Student: A phenylalanine near the end of the target's chain lies against both loop and framework residues of this nanobody. The target is a predicted Fe-Mo cluster-binding protein of the NifX family, from Eubacteriales.

Its sequence is: MDKKEDEKYLVAVATSDGILVDNHFGRAKTFYIYQIENDFDIKEVEYRNVSAVCEGGSHDTEKLIENIKNLSDCRYLLVSKIGDVALNIAKSYGITPIEIPGKIEDSIEELIKFKKIQDLFR

The starting nanobody is: EVQVVESGGGLVQPGGSLRLSCAASGFPSTDSIDFFGWYRQAPGNQHERVAIILSFGFTDYPDSVKGRFTISRDNAKNTGYLQMNSLKSEDTAVYYCAAILESDLDIPYWGQGTQVTVSS

Computed backbone of the complex, before any changes:
Amino acid sequence: MDKKEDEKYLVAVATSDGILVDNHFGRAKTFYIYQIENDFDIKEVEYRNVSAVCEGGSHDTEKLIENIKNLSDCRYLLVSKIGDVALNIAKSYGITPIEIPGKIEDSIEELIKFKKIQDLFR
Amino acid sequence: EVQVVESGGGLVQPGGSLRLSCAASGFPSTDSIDFFGWYRQAPGNQHERVAIILSFGFTDYPDSVKGRFTISRDNAKNTGYLQMNSLKSEDTAVYYCAAILESDLDIPYWGQGTQVTVSS
Repeated sequence: MDKKEDEKYLVAVATSDGILVDNHFGRAKTFYIYQIENDFDIKEVEYRNVSAVCEGGSHDTEKLIENIKNLSDCRYLLVSKIGDVALNIAKSYGITPIEIPGKIEDSIEELIKFKKIQDLFR
Repeated sequence: EVQVVESGGGLVQPGGSLRLSCAASGFPSTDSIDFFGWYRQAPGNQHERVAIILSFGFTDYPDSVKGRFTISRDNAKNTGYLQMNSLKSEDTAVYYCAAILESDLDIPYWGQGTQVTVSS
């Protein structure tokens, strides 16, 4: 019944090797960006390099916010782990973080199921 | 025929607890539940999502119940649960369970609803 106004959207994936969703958000140095179109067409469209938030043993809230802002065009963020502070900030920028370690292809397929189910219940 | 049946509702004082159950049945053993969701509706309001759980364990809650409500599932029994703690008067509503099967992700099966009333 619902309209298909969001026929494509971006997903950021925290990955060290481009194969697995394997990074904690605060230690990630690279995010692979995927475009999902019509809930089945999956394209890897770019990579975004960031400085790790926890690099050097310190937590820099301003760097955390900057990294999240650099992903604010993404609707979803797939990570192996994300702390509560980063989670809340990401949500405030309209990003939905999901802890879903595993092969990127499998994790994106589960994300698409999640999105389709959410669309049924809005 | 697929059936979803809620139970466990009732009258409880503020600060109290209830546990709701959602039993799903009537589908072949080669199928499974991908999704359980709990939704609620108070008179004059639209449906509000309360908790969801997917087959891989992902859960989500709105801020209004986060920290007080916990969704869980027992796949051997095809049953979902909602543990509701620290209940408030604004939690008063009819609670509905929805289940979605792996075989067709476009079809939610709804229960009839169970009344939860939080009153002093």

What surrounds that residue?

Tutor: That is target Phe121, on a helical face with Glu110, Lys113, Phe114, Ile117 and Leu120. Nearby, the target has Thr96 and Ile98 in a strand and Ile100 in a loop. Numbering runs sequentially along each chain, without an antibody scheme. Every structure and binding outcome here is computed, not measured.

Student: The binder has its own Ile100, in CDR3, touching target Ile117 and Phe121. What happens with Ile100 to Lys?

Tutor: It underperforms badly in silico against the parent, meaning the best design so far. No reliable pose emerges, plausibly because a charge is costly to bury against nonpolar side chains. The starting design remains the parent.

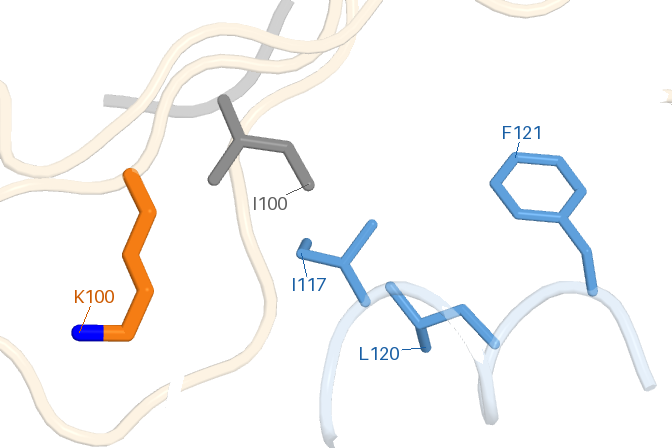
Binder Ile100 to Lys near target Ile117, Leu120 and Phe121, with the old side chain gray, the new one orange and target residues blue. Each close-up shows one of several predicted models, with close polar atoms joined by dashes; some don't hold up in repeat predictions, and the text doesn't count them.

Student: In CDR2, Phe56 rests on target Ile100 and Glu110, and Phe58 on target Ile98 and Phe114. What about Phe56 to Ile with Phe58 to Asn?

Tutor: The predicted effect is negative, and the binder's placement is uncertain. Removing both rings probably costs nonpolar coverage, though neither swap can be blamed alone.

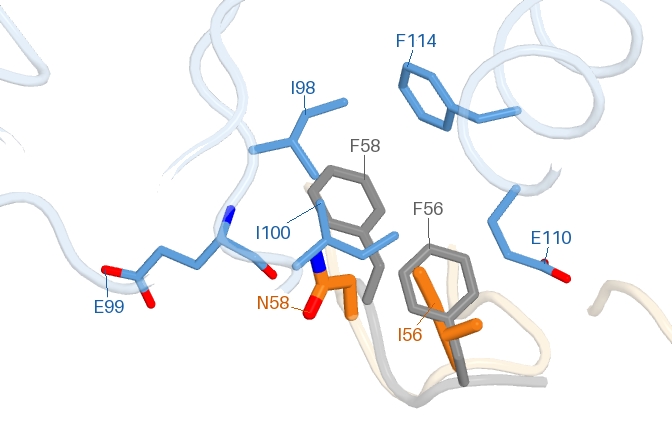
Binder Phe56 to Ile and Phe58 to Asn, overlaid on the parent's pose near target Ile98, Ile100, Glu110 and Phe114.

Student: Suppose binder Phe56 to Ile comes with Ile100 to Tyr, at the position facing target Ile117 and Phe121.

Tutor: That pair has a large negative predicted effect, with no dependable pose to inspect. Tyrosine may be too bulky or polar there, but the lost CDR2 ring could also contribute.

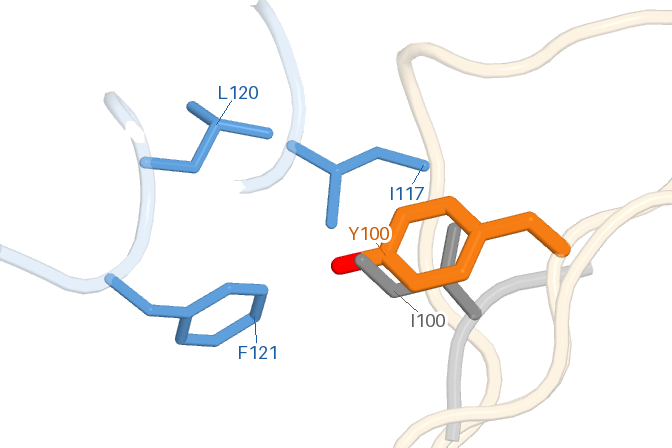
Binder Ile100 to Tyr beside target Ile117, Leu120 and Phe121.

Student: Phe35 in CDR1 also touches target Ile117 and Phe121. How does Phe35 to Tyr fare?

Tutor: The prediction is essentially unchanged, so the parent stays. Tyrosine meets the same residues, suggesting that the ring does the work and the hydroxyl is tolerated.

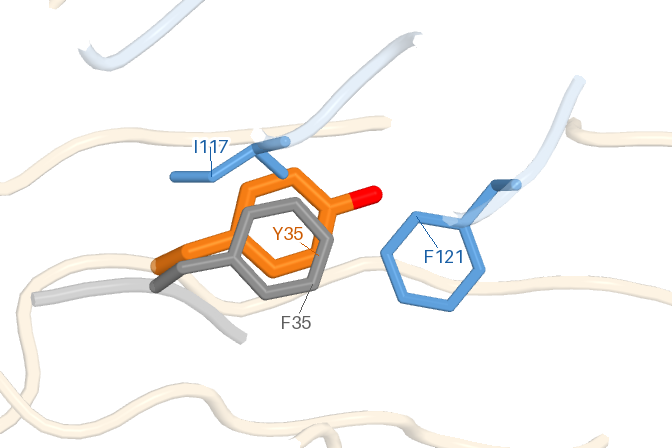
Binder Phe35 to Tyr beside target Ile117 and Phe121.

Student: What about binder Phe56 to Asn with Ile100 to Phe? The old residues meet target Ile100 and Glu110, and target Ile117 and Phe121, respectively.

Tutor: The variant underperforms in silico and cannot be placed with confidence. Asparagine offers little nonpolar surface, and a flat ring may fit poorly where a branched chain sits; either could be responsible.

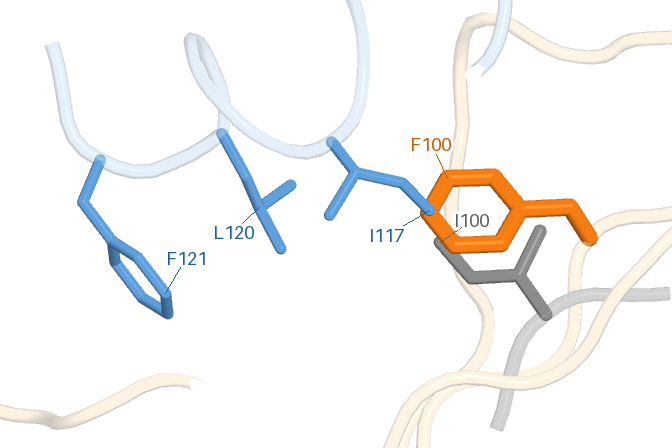
Binder Ile100 to Phe near target Ile117, Leu120 and Phe121.

Student: Asp34 in CDR1 sits near target Glu110, another negative charge. What if Asp34 to Leu accompanies Phe35 to Val, over target Ile117 and Phe121?

Tutor: Their predicted effect is negative, and no trustworthy pose results. Any relief from repulsion may be outweighed by valine's shorter reach toward the helix.

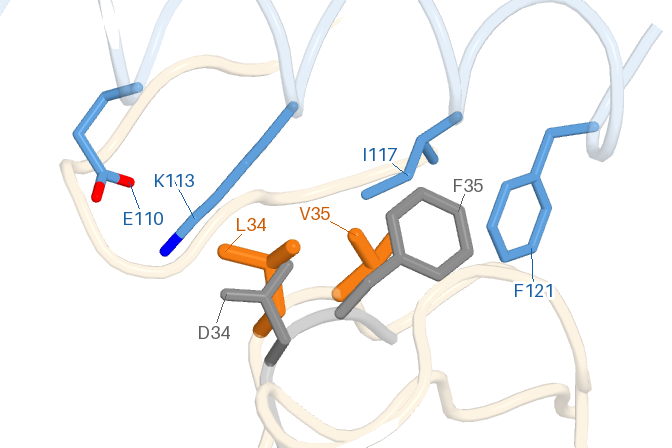
Binder Asp34 to Leu and Phe35 to Val near target Glu110, Lys113, Ile117 and Phe121.

Student: Binder Asp34 and Phe56 both neighbor target Glu110. How about Asp34 to Phe with Phe56 to Glu?

Tutor: This trial underperforms by a wide margin in silico. Its geometry is unresolved, but an acid at binder position 56 could repel target Glu110 while covering target Ile100 poorly.

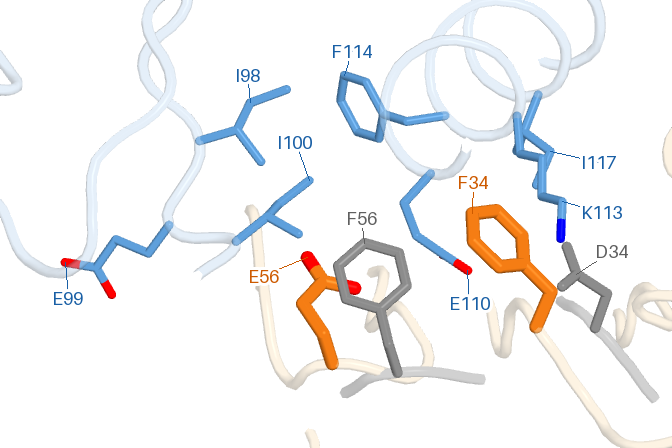
Binder Asp34 to Phe and Phe56 to Glu near target Ile100, Glu110, Lys113 and Ile117.

Student: Next comes binder Asp34 to Glu, beside target Glu110, with Phe58 to Trp, where the old ring touches target Ile98 and Phe114.

Tutor: It outperforms the parent in silico, and both swaps carry forward. Glu34 remains near target Glu110 but reaches target Lys113 and Ile117, while Trp58 keeps the old ring's partners. Binder Phe56 gains target Ile98, and binder Pro108 loses target Phe121. Longer reach and a broader ring may both improve packing, though their shares cannot be separated.

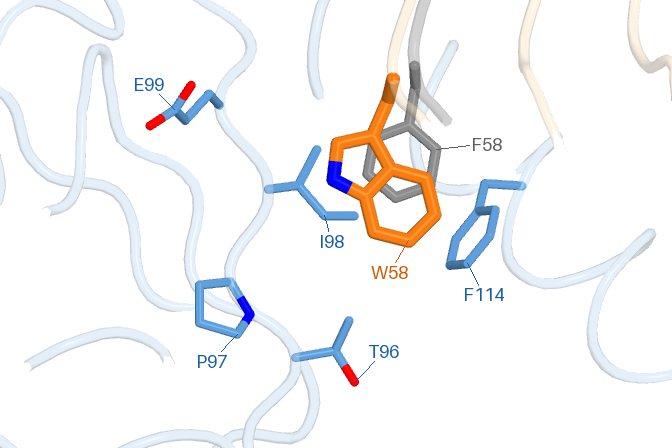
Binder Phe58 to Trp near target Thr96, Ile98 and Phe114.

Student: On this parent, what does binder Phe35 to Tyr do? The phenylalanine still lies against target Ile117 and Phe121.

Tutor: Now the predicted effect is positive, and Tyr35 joins the parent. Its partners are unchanged, but binder Pro108 regains target Phe121, and binder Ile52 picks up contact with target Phe114. Since the same swap is neutral in the starting design, its value seems to depend on its neighbors.

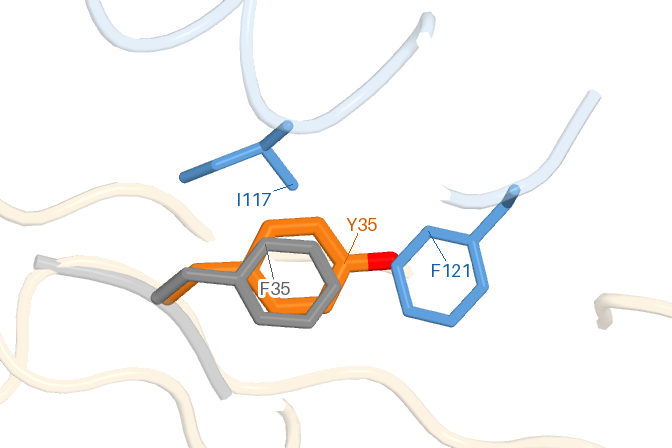
Binder Phe35 to Tyr against target Ile117 and Phe121.

Student: Glu102 in CDR3 forms a salt bridge with target Lys113. What about Glu102 to Asp?

Tutor: The two come out about level in silico, so Glu102 stays. Aspartate keeps the bridge, suggesting that either acid is long enough.

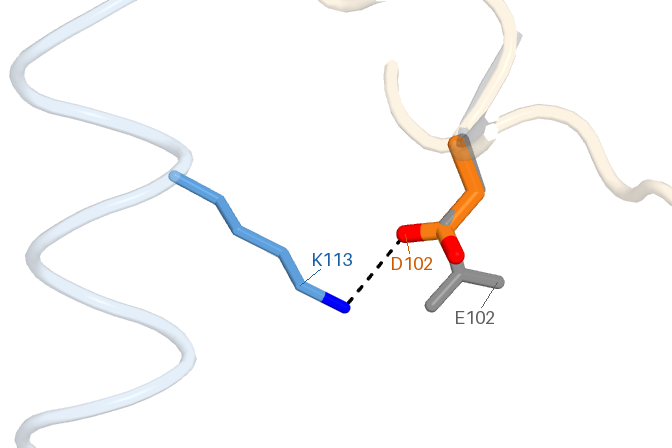
Binder Glu102 to Asp beside target Lys113.

Student: Binder Ile100 touches target Ile117 and Phe121, while Pro108, also in CDR3, touches target Leu120 and Phe121. What follows from Ile100 to Arg with Pro108 to Ala?

Tutor: A strongly negative predicted effect, without a credible pose. As with lysine, charge probably suits this nonpolar patch poorly, although losing proline could also loosen the loop.

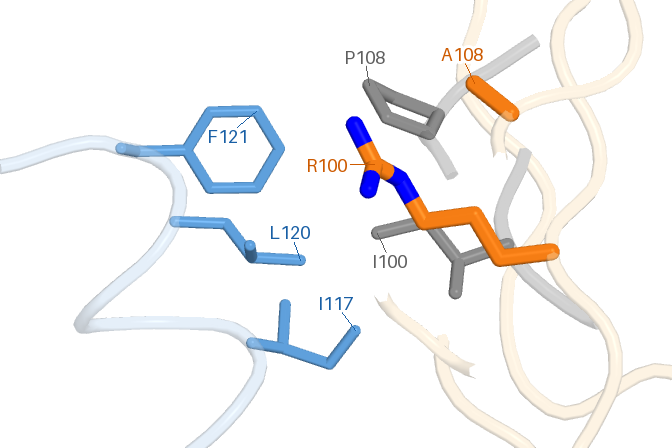
Binder Ile100 to Arg and Pro108 to Ala near target Ile117, Leu120 and Phe121.

Student: Binder Glu34 now rests on target Lys113 near Glu110, and binder Phe56 covers target Ile98, Ile100 and Glu110. How do Glu34 to Leu and Phe56 to Arg fare?

Tutor: Together they underperform heavily in silico. Leu34 touches target Lys113 and Ile117, and binder Leu54 gains target Glu110. Arg56 keeps target Glu110 and hydrogen-bonds to the backbone of target Pro101, but leaves both isoleucines. The new bond may not repay that lost packing.

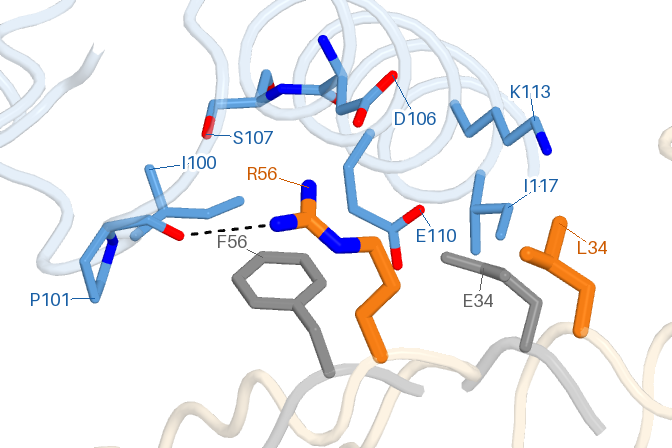
Binder Glu34 to Leu and Phe56 to Arg near target Pro101, Glu110, Lys113 and Ile117.

Student: And binder Phe56 to Tyr alone, at that spot over target Ile98, Ile100 and Glu110?

Tutor: The predicted effect is large and negative. Tyr56 retains only target Ile100. Binder Ser55 loses its hydrogen bond to target Glu110, and binder Trp58 loses target Thr96. The added hydroxyl apparently fits poorly and disturbs the neighboring CDR2 contacts.

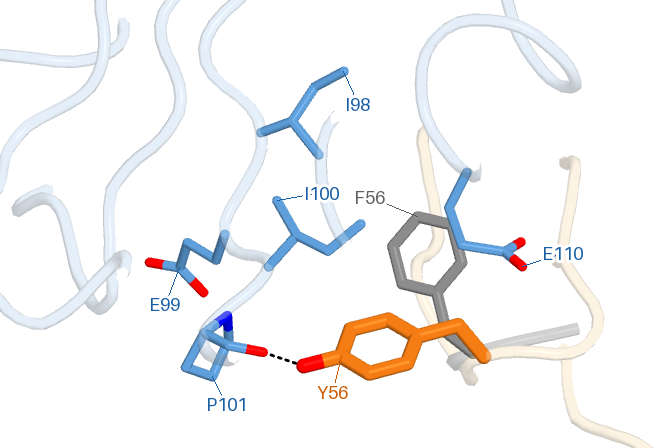
Binder Phe56 to Tyr near target Ile98, Ile100 and Glu110.

Student: What about binder Phe56 to Lys at the same site, plus Trp58 to Phe? The tryptophan spans target Thr96, Ile98 and Phe114.

Tutor: In silico, that underperforms the parent. Lys56 touches only target Glu110, while Phe58 meets target Ile98, Ile100 and Phe114. Binder Glu34 gains a salt bridge to target Lys113, but binder Asp60 trades its bridge with target Lys91 for contact with Phe114, and Ser55 loses its hydrogen bond. Lysine probably replaces the ring poorly, though so much shifts that the cause is unclear.

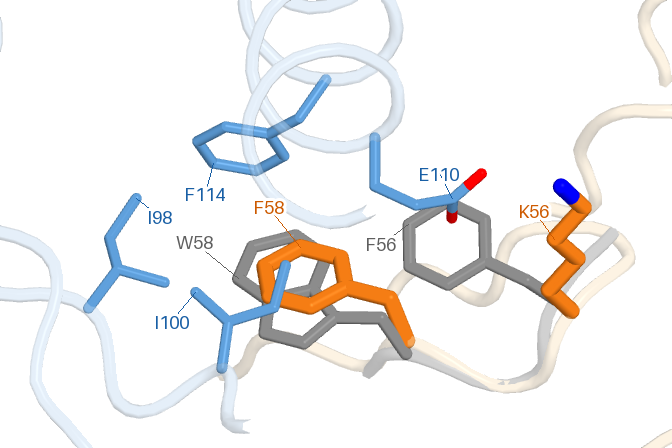
Binder Phe56 to Lys and Trp58 to Phe near target Ile98, Ile100, Glu110 and Phe114, with the parent overlaid on the new pose.

Student: Binder Glu34 still lies by target Glu110 and against Lys113. What does Glu34 to Arg do?

Tutor: Its predicted effect is sharply negative, leaving no convincing pose. Arginine might attract target Glu110, but it also brings bulk and positive charge toward target Lys113, which may matter more.

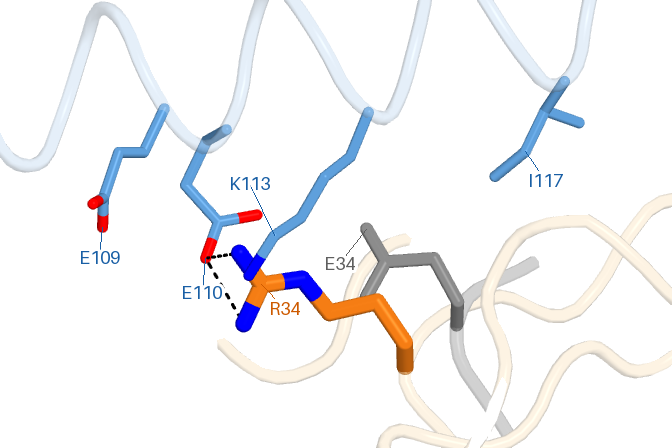
Binder Glu34 to Arg near target Glu109, Glu110, Lys113 and Ile117.

Student: Ile52 in CDR2 touches target Phe114. How about Ile52 to Leu?

Tutor: Leucine outperforms isoleucine in silico, making this the new parent. It touches the same target ring, so the contacts do not explain the gain. Its different branching may allow a closer fit.

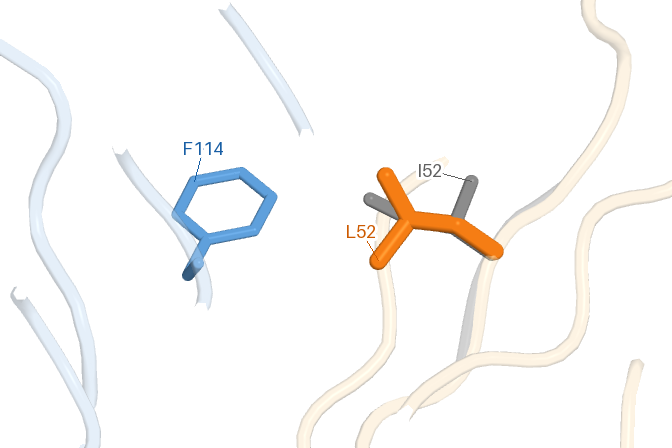
Binder Ile52 to Leu beside target Phe114.

Student: Binder Ser55 hydrogen-bonds to target Glu110, next to where Phe56 covers target Ile98 and Ile100. What happens with Ser55 to Tyr and Phe56 to His?

Tutor: The pair underperforms greatly in silico. Tyr55 finds no lasting partner, and His56 keeps only target Ile100. Both the missing hydrogen bond and the smaller, more polar ring are plausible costs.

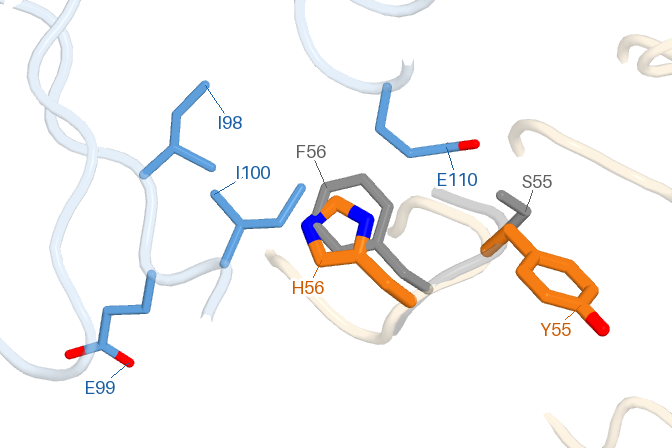
Binder Ser55 to Tyr and Phe56 to His near target Ile98, Ile100 and Glu110.

Student: Consider binder Phe56 to Leu with Glu102 to Asp, changing the ring over target Ile98, Ile100 and Glu110 and the acid paired with target Lys113.

Tutor: The predicted effect is negative. Asp102 keeps the bridge. Leu56 retains target Ile100 and Glu110, adding a backbone hydrogen bond to the latter, but loses target Ile98. Binder Trp58 and Asp60 also lose target Thr96 and Lys91, respectively. Since the aspartate swap alone is neutral in an earlier parent, losing the ring is the likelier cause.

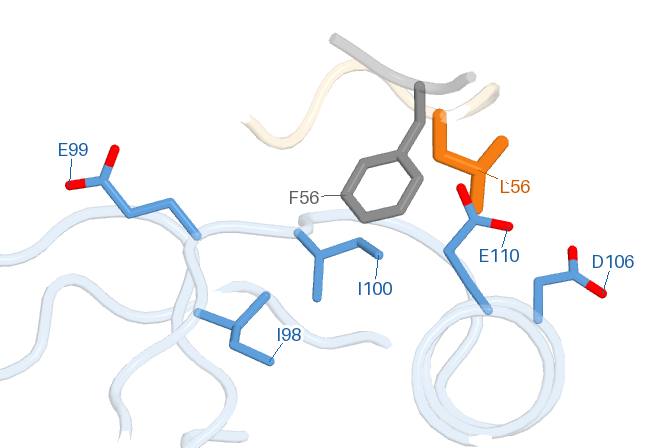
Binder Phe56 to Leu near target Ile98, Ile100 and Glu110.

Student: Which design ranks highest overall?

Tutor: The one carrying Asp34 to Glu, Phe35 to Tyr, Ile52 to Leu and Phe58 to Trp. It far outperforms the start in silico, with a confidently modelled interface.

Its sequence is: EVQVVESGGGLVQPGGSLRLSCAASGFPSTDSIEYFGWYRQAPGNQHERVALILSFGWTDYPDSVKGRFTISRDNAKNTGYLQMNSLKSEDTAVYYCAAILESDLDIPYWGQGTQVTVSS

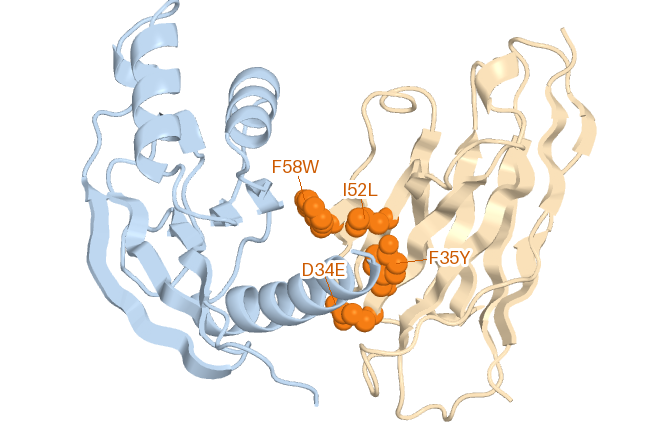
The whole final complex, with the target pale blue, the binder pale orange and side chains that differ from the start as orange spheres.

Student: What does this target want from a binder?

Tutor: The predictions favor closely fitted nonpolar coverage of two patches. Around target Ile117 and Phe121, that means the binder's branched Ile100 and aromatic Tyr35, supported by Tyr39, Pro108 and Trp110. Across target Ile98, Ile100 and Phe114, it means binder Phe56, leucines at 52 and 54, and a broad ring at 58, although tryptophan's gain appears only together with Glu34.

At the edges, the favored design pairs an acid at binder 102 with target Lys113, binder Ser55 with target Glu110, and binder Asp60 with target Lys91.

The predictions argue against positive charge at binder 34 or 100. Every variant replacing binder Ile100 or Phe56 also underperforms, though most carry a second swap. Even a hydroxyl needs the right setting: it is predicted to be neutral or helpful on the binder's ring at 35, and very costly on its ring at 56.